An arginine on a helix of the target, archaeal small ribosomal subunit protein uS10, is touched by both chains of the starting antibody Fv. Every structure and binding effect described here is a computed prediction, and none is a measurement.

Target sequence: MAKQTKIKLTSTSIDELNNVISLIKEVIDRTGANVRGPVPLPTKILRVSPRKSPCGEGVSTYHKFQMRIHRRIYIFDTLNDRALQQITRLPIPTTVKVELFM

Starting Fv: VH: QVQLVQSGAEVRKPGASVTVSCKTSGYGFTDYLFVWVRQAPGQGLEWMGVILVKFGLSYFAQKFKGRVTLTRDTSTSTVFMELSSLRSDDTAIYYCARYGIDENDDDNDPILAFWGQGTLVTVSS VL: DIVMTQSPLSLPVTPGEAASISCRSSQSLVNKLGQNYLDWYLQKPGQSPQLLIYLASKRLTGVPHRFSGSGSGTEFTLKISRVEAEDVGVYYCMQSFAPSTFGQGTKVEIK

H: and L: mark the binder's heavy and light chains, and unprefixed residues, such as that arginine, R82, are the target's. Numbering is sequential along each chain. Each round modifies the parent, the best design so far.

Round 1 combines H:Y59->W and L:D39->N. The tyrosine hydrogen-bonds to D81 and rests on L84 and M102, while the aspartate forms a salt bridge with R82. Under these substitutions, predicted binding is worse. The tryptophan gains hydrophobic neighbors but lacks the D81 bond, and R82 loses both the salt bridge and its bond from L:S96. Either charged target residue may be missing its partners.

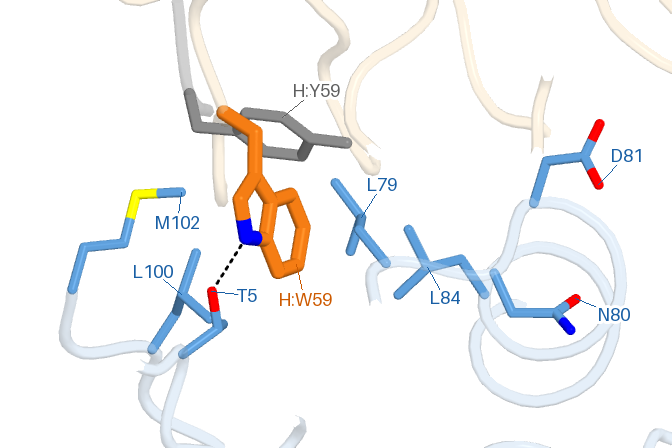
H:Y59->W near D81, L84 and M102, with the old side chain gray, the new one orange and target residues blue. The close-ups each come from a single predicted structure, whose polar contacts are dashed; the discussion ignores those that don't recur across predictions.

Round 2 pairs H:D31->S with L:K32->T. The aspartate's backbone bonds to Q85, and the lysine lies against G32 and bonds to the A33 backbone. Introduce both and you get no real shift in predicted binding, so the parent stays. Serine keeps the Q85 bond and threonine bonds to the G32 backbone, suggesting that neither original charge is essential. H:Y59 lets go of D81 and L84 without an evident net cost.

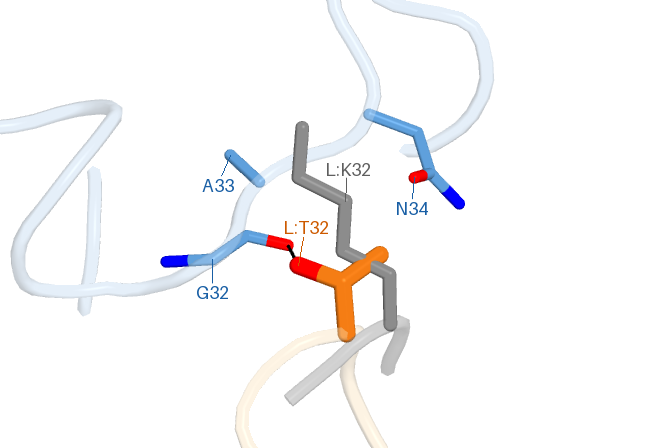
L:K32->T beside G32, A33 and N34.

Round 3 makes H:P110->G in CDR-H3, where proline nestles against R82, Q85 and Q86 and bonds to R82 through its backbone. The modelled result is a loss relative to the parent. Glycine only grazes R82, and the L:S96 bond to R82 disappears. Removing the ring probably costs both packing and loop rigidity.

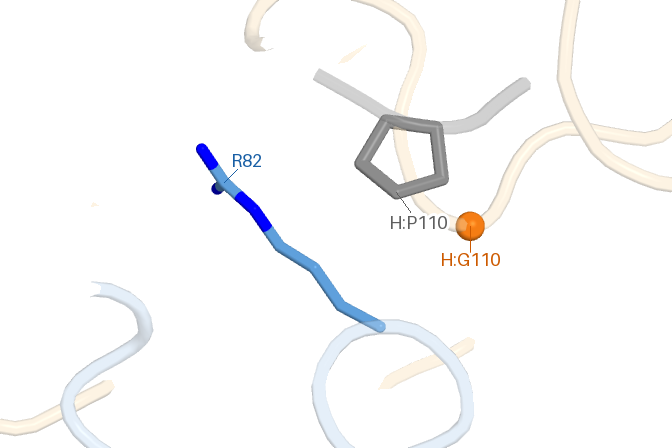
H:P110->G beside R82, with the old binder laid onto the new pose.

Round 4 tries H:P110->L at the same helix contact, along with L:L33->R, whose leucine covers R30, T31 and G32. Under this pair, computed binding is worse. Leucine reproduces the proline's contacts and arginine bonds to the D29 and R30 backbone, although L:L55 leaves R82. Lost rigidity or a positive charge near R30 could be responsible, but the two are not separated.

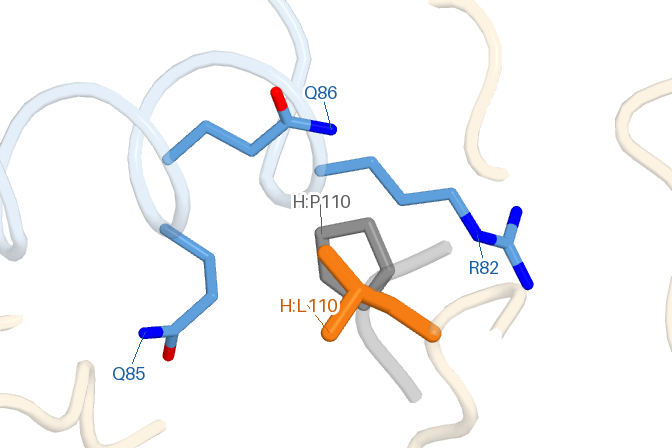
H:P110->L against R82, Q85 and Q86.

Round 5 makes H:Y32->N in CDR-H1, where tyrosine only brushes Q85 and T88. Introduce it and predicted binding improves, giving a new parent. Asparagine packs against Q85 and hydrogen-bonds to it, while the H:D31 bond to Q85 drops out. A short amide seems to meet this glutamine better than a large ring does.

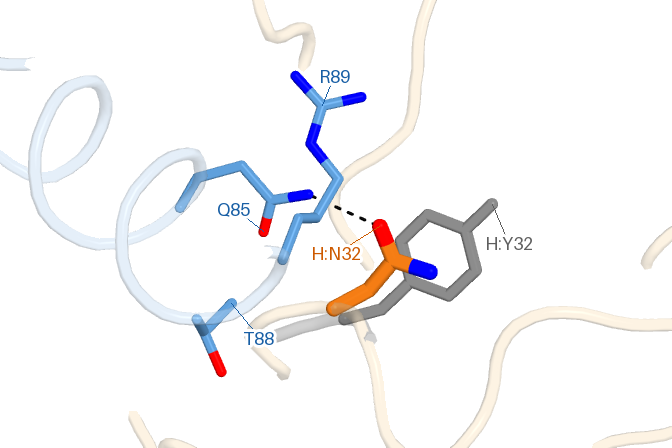
H:Y32->N near Q85, T88 and R89.

Round 6 combines H:L33->M and H:S58->I. The leucine sits among D81, L84, Q85 and T88, and the serine has no stable target contact. The predicted result is a large loss relative to the parent. Methionine misses T88, H:N32 stops packing against Q85, and isoleucine makes no lasting contact. These modest changes hardly explain the size of the drop. A branched leucine may fit better, or isoleucine may disturb CDR-H2.

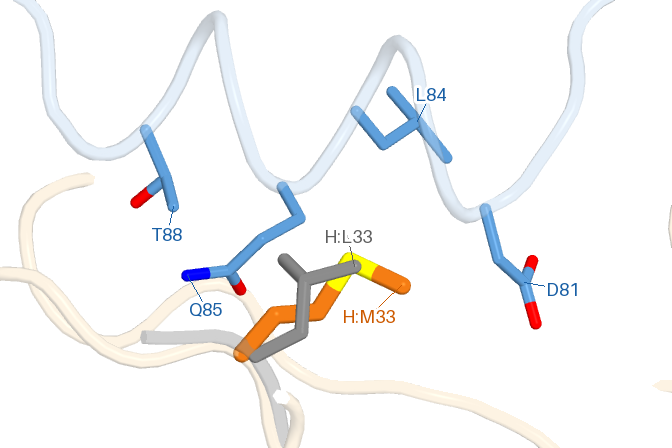
H:L33->M among D81, L84, Q85 and T88.

Round 7 makes H:N32->R and H:L33->W, replacing the asparagine bonded to Q85 and the neighboring leucine that lies on the helix. Under these substitutions, predicted binding is far worse. The model cannot place the binder reliably, so new contacts are uncertain. The larger side chains plausibly crowd a close-fitting spot.

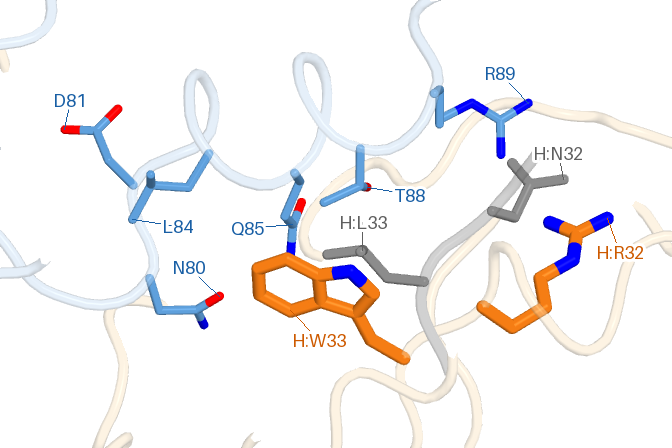
H:L33->W and H:N32->R near D81, L84, Q85 and T88.

Round 8 pairs H:D31->E with H:L57->F. The aspartate now only skims Q85, T88 and R89, while the leucine lies on the strand residues V98, E99 and L100. Introduce both and you get an improvement in computed binding, and both are carried forward. Glutamate stays peripheral, but phenylalanine spreads over T5, L100, F101 and M102, and H:F55 trades I92 for L100. Fuller coverage of this mostly nonpolar patch is the likelier explanation.

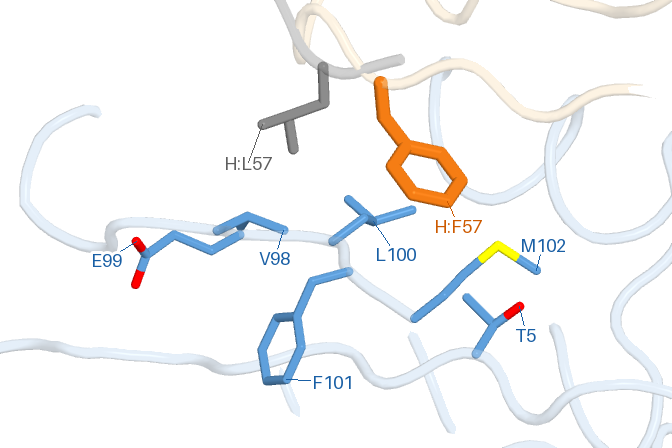
H:L57->F near T5, L100, F101 and M102.

Round 9 combines H:Y59->W with L:S96->D. The tyrosine bonds to D81 and touches L84 and M102, and the serine bonds to and packs against R82. The modelled result is a large loss relative to the parent. Aspartate gains a salt bridge with R82, but tryptophan shifts toward K3 and L79, and D81 loses its bonds from both H:Y59 and H:Y99. Stranding that carboxylate may be costly, as may adding an acid near L:D39, which already pairs with R82.

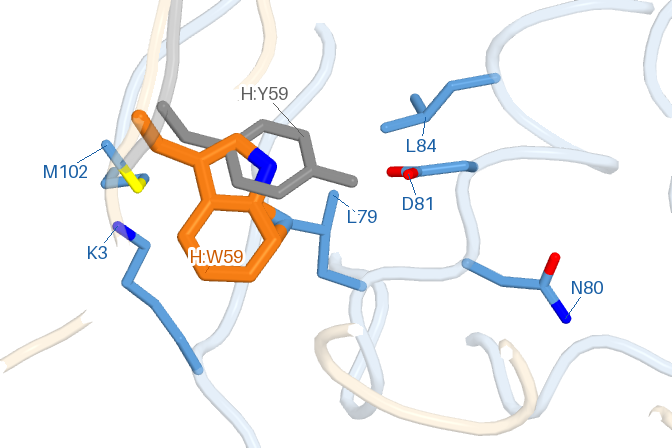
H:Y59->W near K3, L79, D81 and M102.

Round 10 makes H:D109->E and L:A98->E. The aspartate hardly reaches R82, and the alanine grazes T78 and N80. Under these substitutions, predicted binding is essentially unaffected, and neither is kept. H:E109 forms a salt bridge with R82, L:E98 stays marginal, and L:Y37 leaves N80. An arginine that already has an acidic partner may gain little from another.

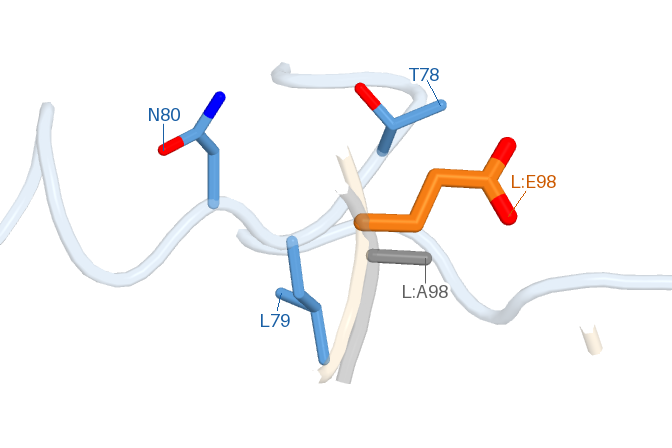
L:A98->E beside T78, L79 and N80.

Round 11 pairs H:K54->R with L:L33->N. The lysine bonds to the backbone of T88 and L90, and the leucine by now rests only on R30. Introduce both and expected binding improves, making this the new parent. Arginine keeps the lysine's bonds, and asparagine bonds to the D29 and R30 backbone. Arginine at L:33 makes those same bonds in round 4, so they do not guarantee a gain. The neutral amide may suit R30 better, or H:R54 may hold its backbone partners more firmly.

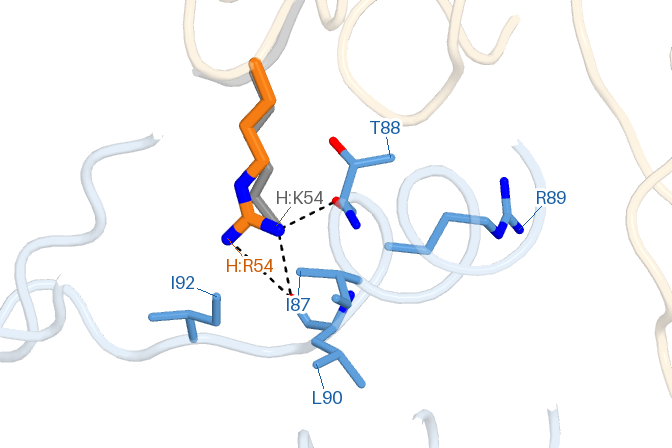
H:K54->R near T88, R89 and L90.

Round 12 makes H:F57->L alone, replacing the ring that covers T5, L100, F101 and M102. The predicted result is a loss relative to the parent. Leucine returns to V98, E99 and L100. This isolates the position and supports phenylalanine as a contributor in round 8, probably through its broader nonpolar surface.

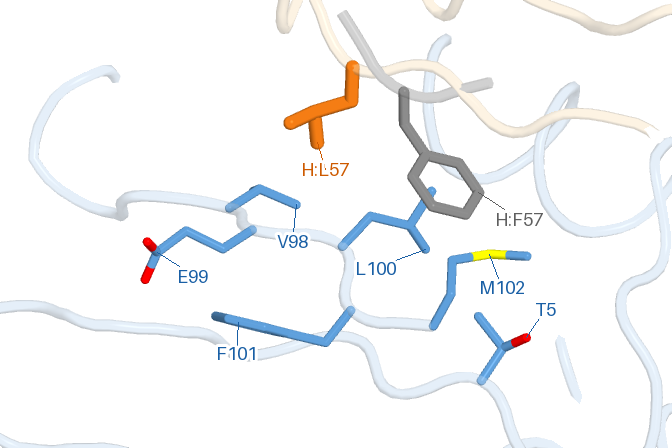
H:F57->L over T5 and V98 through M102.

Round 13 combines H:N32->Y and H:I101->Y. The asparagine now bonds to Q85 and R89, while the isoleucine scarcely meets R89. Under this pair, computed binding is about the same, so the parent stands. H:Y32 makes little contact, but H:Y101 bonds to Q85 and lies against R89, and H:E31 engages both. Given round 5, these additions may offset the loss of the asparagine.

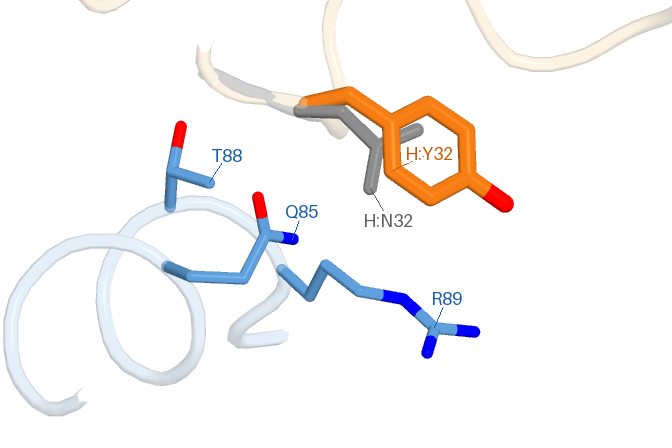
H:N32->Y near Q85, T88 and R89.

Round 14 makes L:A98->S, where alanine lightly touches T78 and L79. Introduce it and you get no appreciable shift in predicted binding, so it is not kept. Serine settles against L79, and H:D107 and H:D109 pick up R30. As in round 10, this edge position appears to matter little.

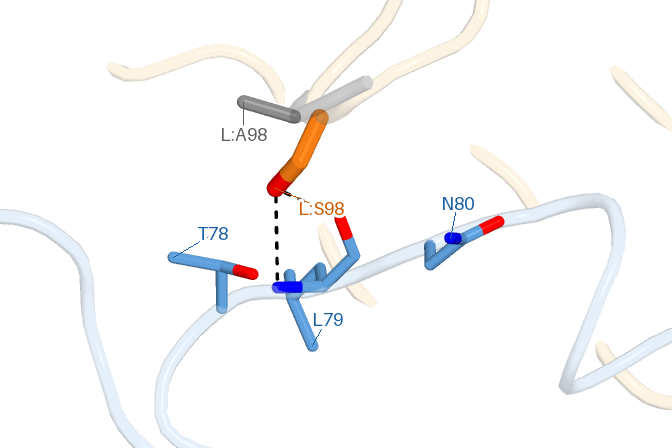
L:A98->S beside T78, L79 and N80.

Round 15 makes L:Q35->I, replacing a glutamine that only skims R30. The modelled result is parity with the parent, which is retained. Isoleucine is equally peripheral. H:D107 and H:D109 again reach R30, so those contacts may reflect a mobile CDR-H3 more than either substitution.

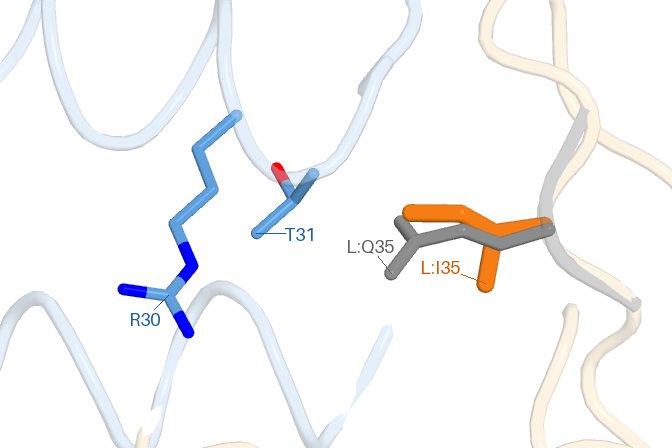
L:Q35->I near R30 and T31.

The best design comes from round 11 and carries H:D31->E, H:Y32->N, H:K54->R, H:L57->F and L:L33->N. Its predicted binding is far better than that of the starting Fv, and its interface is modelled with confidence.

Final Fv: VH: QVQLVQSGAEVRKPGASVTVSCKTSGYGFTENLFVWVRQAPGQGLEWMGVILVRFGFSYFAQKFKGRVTLTRDTSTSTVFMELSSLRSDDTAIYYCARYGIDENDDDNDPILAFWGQGTLVTVSS VL: DIVMTQSPLSLPVTPGEAASISCRSSQSLVNKNGQNYLDWYLQKPGQSPQLLIYLASKRLTGVPHRFSGSGSGTEFTLKISRVEAEDVGVYYCMQSFAPSTFGQGTKVEIK

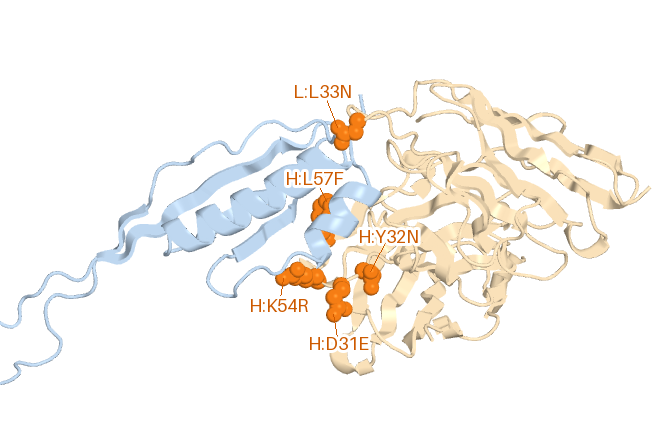
The whole final complex, with the target pale blue, the binder pale orange and side chains that differ from the start as orange spheres.

The predictions favor a binder that fits closely along the helix from D81 to R89 and covers the nearby strand. R82 is held by an acid at L:39, a hydroxyl at L:96 and proline at H:110, while D81 takes hydrogen bonds from tyrosines at H:59 and H:99. Q85 suits a small amide at H:32, with leucine at H:33 packed alongside, and the patch around L100 prefers phenylalanine to leucine at H:57. Arginine at H:54 and asparagine at L:33, supported only as a pair, bond to target backbone at T88 and L90 and at D29 and R30.

The predictions argue against glycine at H:110. They also disfavor tryptophan at H:59, bulk at H:32 and H:33 together, and neutralizing L:39, though these appear only in combined substitutions. Extra acids aimed at R82 and changes at the peripheral L:35 and L:98 bring no predicted gain.